The target is a helix-turn-helix protein from Pseudomonas.

Target sequence: MSLRNALASALQLLRTERGLSQQDLGGKITSQHINLAENGKTSLTTDSLDEICRSLQVHPVAFLALMYAAHEQTSAADVLATAQADLNAMALLNSAINAAPEKKPHPRVAKAAQVTTAVQALKGAGHSRVEIAKVLGLSEPTVRRHWNRPQP

Starting binder sequence: SRFTEREKEIARSFLAEGARRNFFKLVEESEEEARREGFSRREYMRLRTRRARELYAEYQYLAEILERMMSQ

Here is the predicted structure of the unmutated complex.
């Protein structure tokens, strides 16, 4: 099922289950735009999706779970389980994100200075290279290189 | 403990960043296997989700070891 058709199906399902007409979902989004979306003729912006979900009284993540379940021909439970597993594996499920984007974003890579700081801090606390490698998830050769570096 | 609070935060942050690197490597490997084996989208997502759960369990174990080591 195409993503537009999945969107159309999820929107129609939730709207009709709530007993709402397309006109009832109105706000900044016209009933004509909602009708086009339910016919698979258009997509929604994130702002439009948020507004529609407020009107449906459904969490937007729940809406997306139904949409992707239809798209992938699986259950919303499978979709949510996958999303949660991804966030957990990235150590992000319980993290807060900054309210605003960073002004000068860079690809996230471990910088040599950060590695040296961590290794030197643990060295200064009296830990062995083997312990430091285990704790930081580094190879022992990597730890040894940073162990021998003076702190900036 | 043998660690300052700043040292603990650096170690925690570095472990979490390692978990993210390992996750994106897992995604690449799982996509390649799915292509090679001819997995459906559903089979691929179930494989990746199982592996992501295993990776998270490993991260939790390492995080627990880290906290114990830093508390000694």
């Amino acid at each position: 099922m195409s993503l537009r058709n999945a969107l159309a199906s999820a929107l129609q399902l939730l709207r009709t289950e709530r007993g709402l007409s397309q006109q009832d979902l109105g706000g900044k989004i016209t009933s004509q735009h909602i009708n086009l979306a339910e016919n698979g003729k258009t997509s929604l912006t994130t702002d439009s999706l948020d507004e529609i979900c407020r009107s449906l009284q459904v969490h937007p993540v729940a809406f997306l779970a139904l949409m992707y379940a239809a798209h992938e021909q699986t259950s919303a439970a499978d979709v949510l389980a996958t999303a949660q597993a991804d966030l957990n594996a990235m150590a992000l499920l319980n993290s807060a994100i900054n309210a605003a984007p960073e002004k000068k974003p860079h690809p996230r890579v471990a910088k040599a200075a950060q590695v040296t700081t961590a290794v030197q801090a643990l060295k200064g606390a009296g830990h062995s290279r083997v312990e430091i490698a285990k704790v930081l998830g580094l190879s022992e050769p990597t730890v040894r290189r940073h162990w021998n570096r003076p702190q900036p | 403990s043998r660690f300052t609070e700043r040292e603990k935060e650096i170690a925690r942050s570095f472990l979490a960043e390692g978990a993210r690197r390992n996750f994106f490597k897992l995604v690449e490997e799982s996509e390649e296997e799915a292509r090679r084996e001819g997995f459906s989208r559903r089979e691929y997502m179930r494989l990746r989700t199982r592996r992501a759960r295993e990776l998270y369990a490993e991260y939790q174990y390492l995080a627990e070891i880290l906290e114990r080591m830093m508390s000694q």

Every structure here is computed, and every binding outcome is inferred from those structures rather than measured.

## Variant 1

Substituting binder phenylalanine 23 to leucine and tyrosine 59 to glutamate is predicted to make the binder much looser than its parent, the starting sequence. In the parent, Phe23 on the first helix rests against target Asp86, Ala89 and Met90, and Tyr59 on the second meets target Ala91. The variant has no reliable pose, and the effects of the two substitutions cannot be separated. Neither is kept.

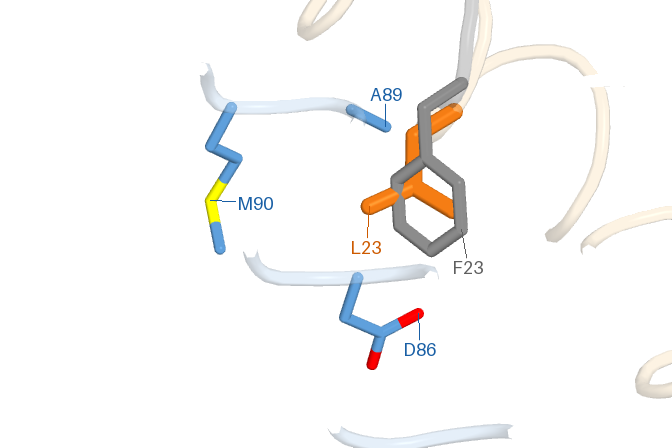
Phenylalanine 23 to leucine, with the old side chain in gray, the new one in orange, and target Asp86, Ala89 and Met90 in blue. Dashes in these pictures mark polar contacts in a single prediction; a bond that most other predictions lack is treated as absent in the text.

## Variant 2

Binder threonine 49 to leucine seems, in the model, to enhance affinity. On the second helix, Thr49 hydrogen-bonds to target Thr82, whereas Leu49 lies against both Thr82 and Ala81. Broader nonpolar contact may outweigh losing that bond and a salt bridge from binder Arg46 to target Asp78. This becomes the parent sequence.

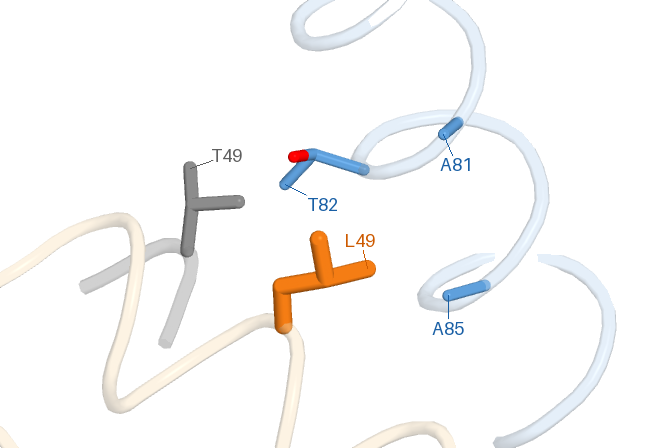
Threonine 49 to leucine, with target Ala81, Thr82 and Ala85.

## Variant 3

With the parent sequence as baseline, binder glycine 18 to arginine keeps predicted affinity about level. Gly18, on the first helix, grazes target Val135 and Leu136, and Arg18 only brushes Leu136 and Gly137. The pose shifts: binder Phe3 reaches target His127, binder Arg21 hydrogen-bonds to target Gln114, and binder Ile10 trades target Gln114 for Ala118. The rearrangement brings no evident benefit, and glycine stays.

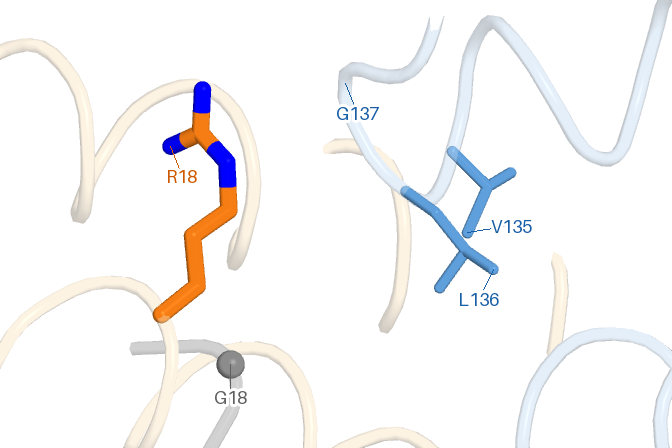
Glycine 18 to arginine, with target Val135, Leu136 and Gly137.

## Variant 4

Binder phenylalanine 23 to tyrosine with methionine 45 to tyrosine is expected to give a far looser binder than the parent. One adds a hydroxyl to the ring lying against target Asp86, Ala89 and Met90. The other enlarges a second-helix residue that only skims target Glu72 and Thr82. Either could crowd the interface, but no dependable pose is available to show this. Both are discarded.

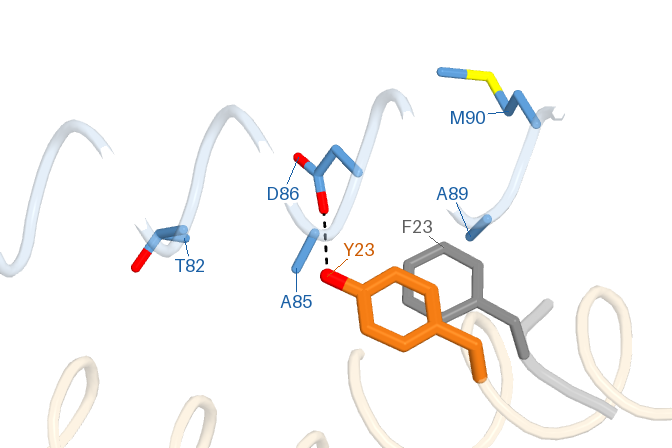
Phenylalanine 23 to tyrosine, with target Thr82, Ala85, Asp86, Ala89 and Met90.

## Variant 5

Binder phenylalanine 23 to leucine with methionine 69 to isoleucine seems to diminish predicted affinity sharply. The pair removes the ring beside target Met90 and the flexible side chain that reaches target Ala121 and Gly124 from the end of the second helix. The binder can no longer be placed with confidence, and either loss could be responsible. The parent sequence stands.

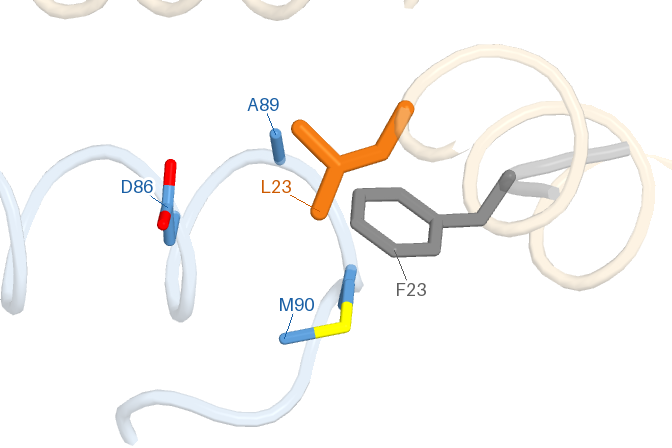
Phenylalanine 23 to leucine, with target Asp86, Ala89 and Met90.

## Variant 6

Against the parent sequence, binder leucine 49 to asparagine greatly lowers computed affinity. The contact with target Ala81 and Thr82 gives way to an uncertain pose. Asparagine is close to leucine in size but polar, suggesting that this site rewards nonpolar surface, with the earlier threonine intermediate. Leu49 is retained.

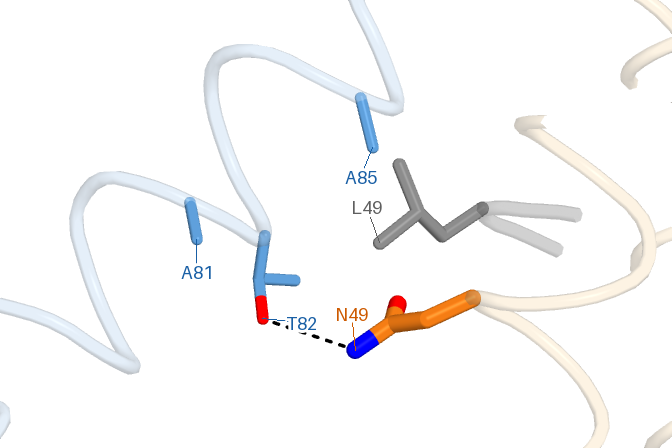
Leucine 49 to asparagine, with target Ala81, Thr82 and Ala85.

## Variant 7

Binder asparagine 22 to isoleucine is predicted to make binding much looser than in the parent. From the first helix, Asn22 hydrogen-bonds to the backbone of target Lys134 and Val135, near the end of a helix. An isoleucine side chain cannot form such bonds, which may explain why no credible pose emerges. The substitution is dropped.

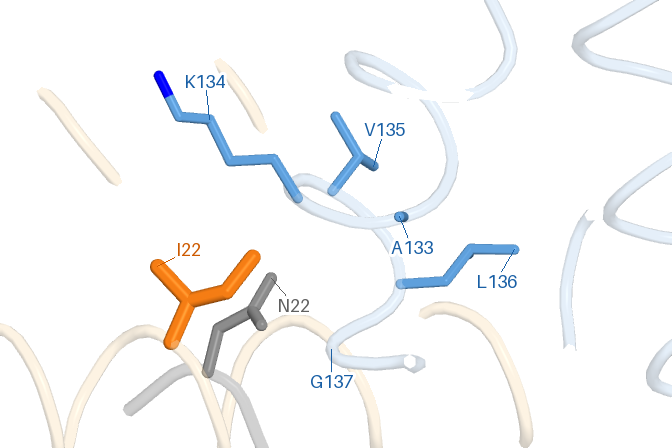
Asparagine 22 to isoleucine, with target Ala133 through Gly137.

## Variant 8

Substituting binder phenylalanines 14 and 23 to leucine appears to diminish modelled affinity severely. In the parent, Phe14 on the first helix touches target Ala110, Gln114, Val115, Ala118, Leu136 and Leu138, while Phe23 covers the patch around target Ala89. With both rings gone the pose is unresolved, and neither substitution can be singled out. The parent is kept.

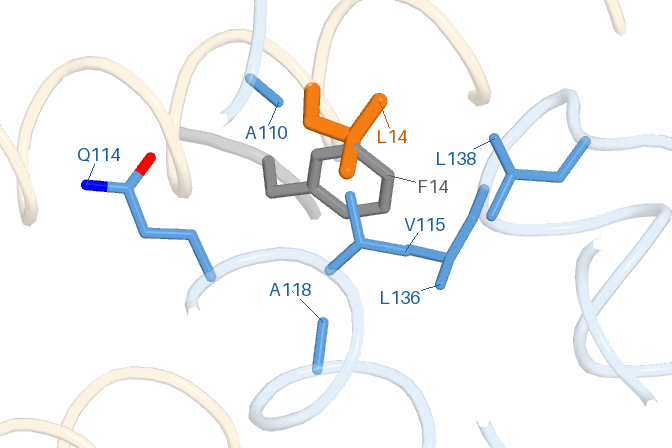
Phenylalanine 14 to leucine, with target Ala110, Gln114, Val115, Ala118, Leu136 and Leu138.

## Variant 9

Relative to the parent sequence, binder asparagine 22 to methionine lowers predicted affinity steeply. Methionine is more flexible than isoleucine, yet it too yields no reliable pose. This points to the missing hydrogen bonds with the backbone of target Lys134 and Val135, more than to side-chain branching. Asn22 remains.

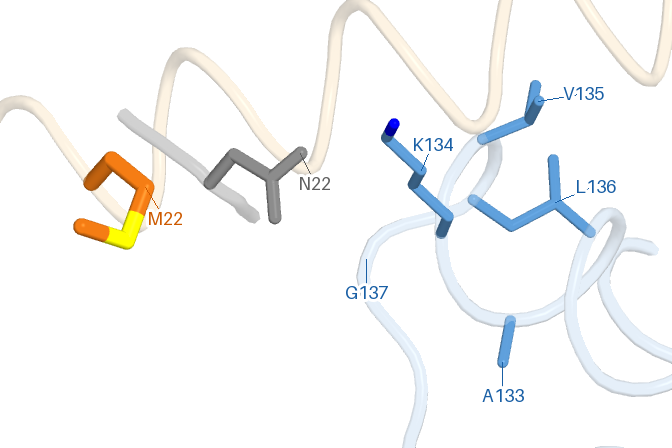
Asparagine 22 to methionine, with target Ala133 through Gly137.

## Variant 10

Binder tyrosine 56 to glutamine is expected to give a looser binder than the parent. Both side chains reach from the second helix to target Asn88, so the contact partner alone does not explain the decline. The aromatic ring may offer a broader, more rigid surface. Tyr56 is retained.

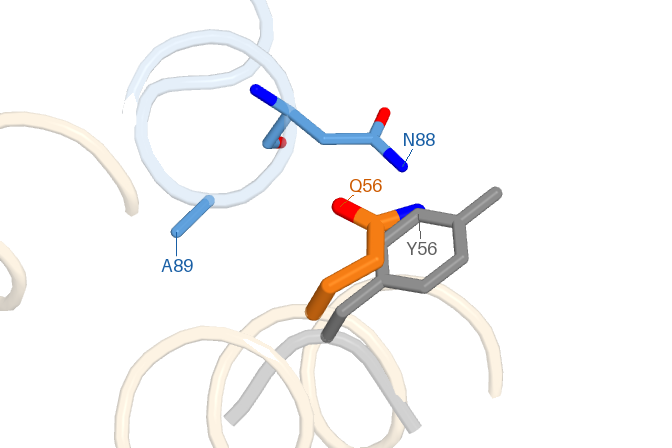
Tyrosine 56 to glutamine, with target Asn88 and Ala89 and the old binder overlaid on the new pose.

## Variant 11

Binder glycine 18 to arginine with phenylalanine 23 to leucine seems to diminish computed affinity greatly. No trustworthy pose results. Arg18, near target Leu136, is roughly neutral alone in this same parent, so the likelier cause is losing the ring against target Asp86, Ala89 and Met90. Neither substitution is carried forward.

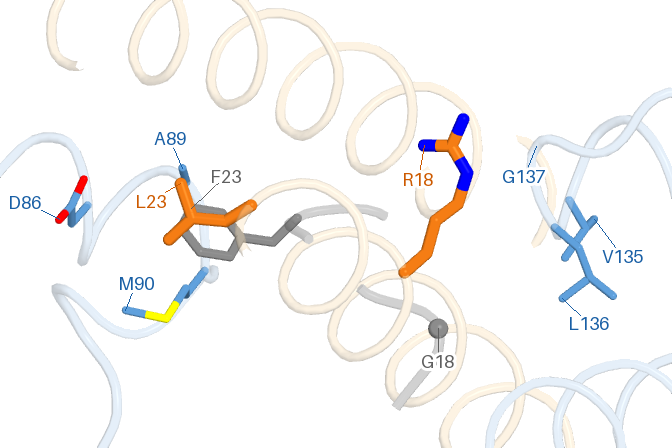
Phenylalanine 23 to leucine and glycine 18 to arginine, with target Asp86, Ala89, Met90 and Val135 through Gly137.

## Variant 12

With the parent as baseline, binder asparagine 22 to tyrosine lowers predicted affinity by a wide margin. The binder's placement becomes uncertain. Tyrosine can hydrogen-bond, but its hydroxyl probably sits too far out to replace the short amide at the backbone of target Lys134 and Val135. Asparagine is kept.

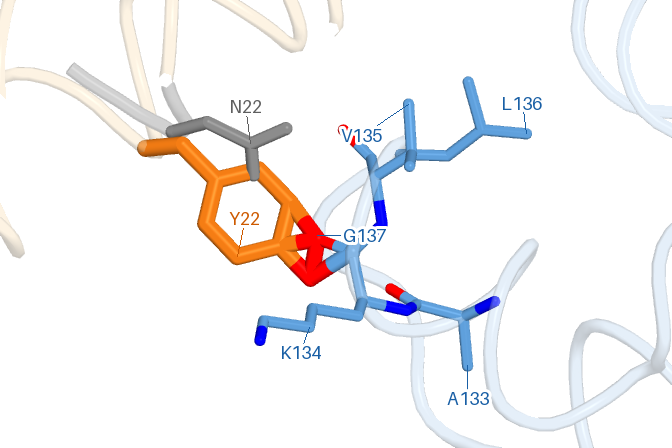
Asparagine 22 to tyrosine, with target Ala133 through Gly137.

## Variant 13

Binder alanine 52 to valine is predicted to make the binder tighter than its parent. This second-helix position contacts target Ala85 before and after, and valine's extra methyl groups plausibly fill the space more completely. The gain comes although binder Phe14 loses touch with target Ala118, and binder Arg20 with target Leu92. Val52 joins Leu49 in the parent sequence.

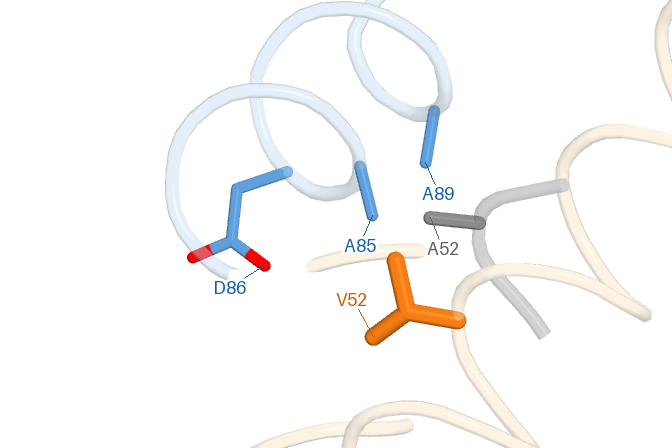
Alanine 52 to valine, with target Ala85, Asp86 and Ala89.

## Variant 14

Binder phenylalanine 23 to leucine with valine 52 to serine appears to diminish modelled affinity drastically. The parent residues together cover target Ala85, Asp86, Ala89 and Met90. Removing the ring and introducing a small polar residue may undo that shared packing, though the pose is too uncertain to apportion the effect. The parent sequence is unchanged.

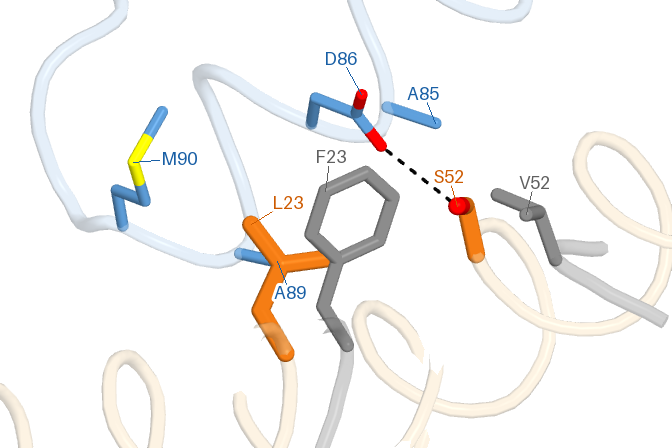
Phenylalanine 23 to leucine and valine 52 to serine, with target Ala85, Asp86, Ala89 and Met90.

## Variant 15

Against the parent sequence, binder phenylalanine 14 to leucine with tyrosine 61 to arginine raises predicted affinity. Leu14 keeps the contacts with target Val115 and Leu136 but gives up Gln114. Position 61, on the second helix, makes no persistent target contact as either residue. The contacts do not explain the gain, and neither substitution can be credited alone. Tolerance of Leu14 here does suggest that Leu23 is the main liability in variant 8. Both Leu14 and Arg61 enter the parent sequence.

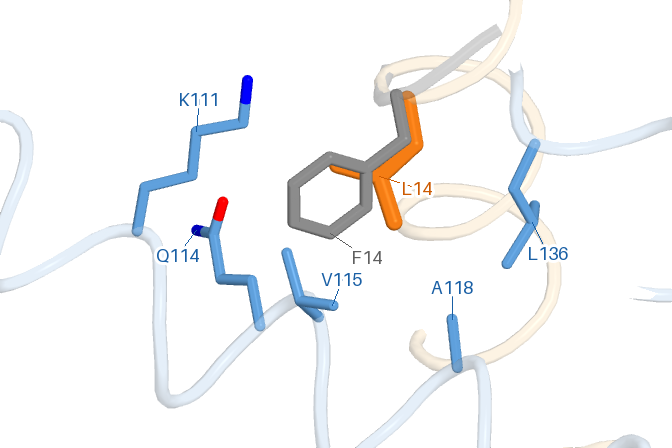
Phenylalanine 14 to leucine, with target Lys111, Gln114, Val115, Ala118 and Leu136.

## Variant 16

Binder glutamate 17 to aspartate is expected to leave the binder looser than its parent. Glu17, on the first helix, forms a salt bridge with target Lys111, which Asp17 scarcely reaches. The charge is unchanged, so the shorter side chain is the probable cause. A new hydrogen bond from binder Arg42 to the backbone of target Gln73 apparently does not compensate. Glu17 stays.

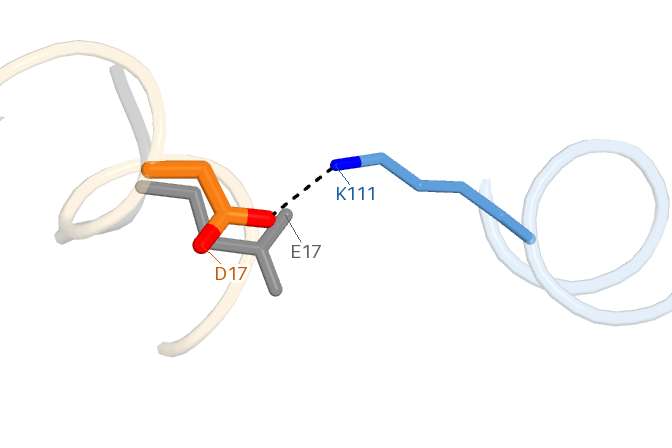
Glutamate 17 to aspartate, with target Lys111.

## Final design and target preferences

The best design overall is variant 15, which carries phenylalanine 14 to leucine, threonine 49 to leucine, alanine 52 to valine and tyrosine 61 to arginine. Its interface is modelled with confidence, and it is predicted to bind far better than the starting sequence.

Final binder sequence: SRFTEREKEIARSLLAEGARRNFFKLVEESEEEARREGFSRREYMRLRLRRVRELYAEYQRLAEILERMMSQ

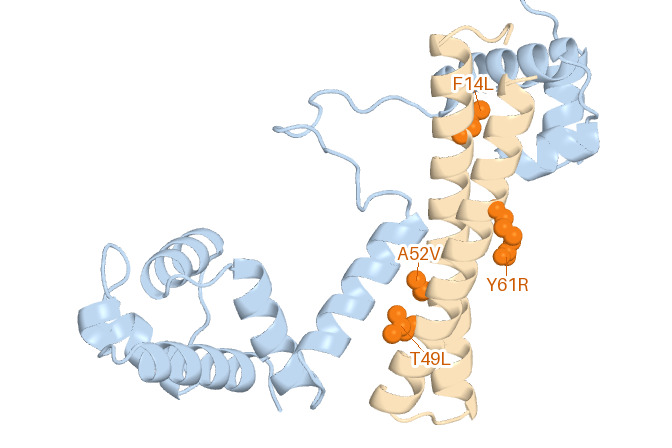
The whole final complex, with the target in pale blue, the binder in pale orange and side chains that differ from the start as orange spheres.

The predictions favor nonpolar and aromatic coverage of the target helix from Ala81 to Met90, using binder Leu49, Val52, Tyr56 and Phe23. Every variant replacing Phe23 is predicted to bind far more weakly, although each also carries a second substitution. On the target's other patch, they favor a hydrophobic residue at binder position 14 against Val115 and Leu136, a short amide at 22 for the backbone of Lys134 and Val135, and an acid at 17 long enough to reach Lys111.

The final model also has binder Ile65, Leu66 and Met69 gathered around target Val135, and salt bridges from binder Arg41 and Arg48 to target Glu72 and Asp86, respectively, though no variant isolates these contacts. On the binder, the predictions argue against asparagine at 49, glutamine at 56, aspartate at 17, hydrophobic or bulky residues at 22 and, most likely, leucine or tyrosine at 23.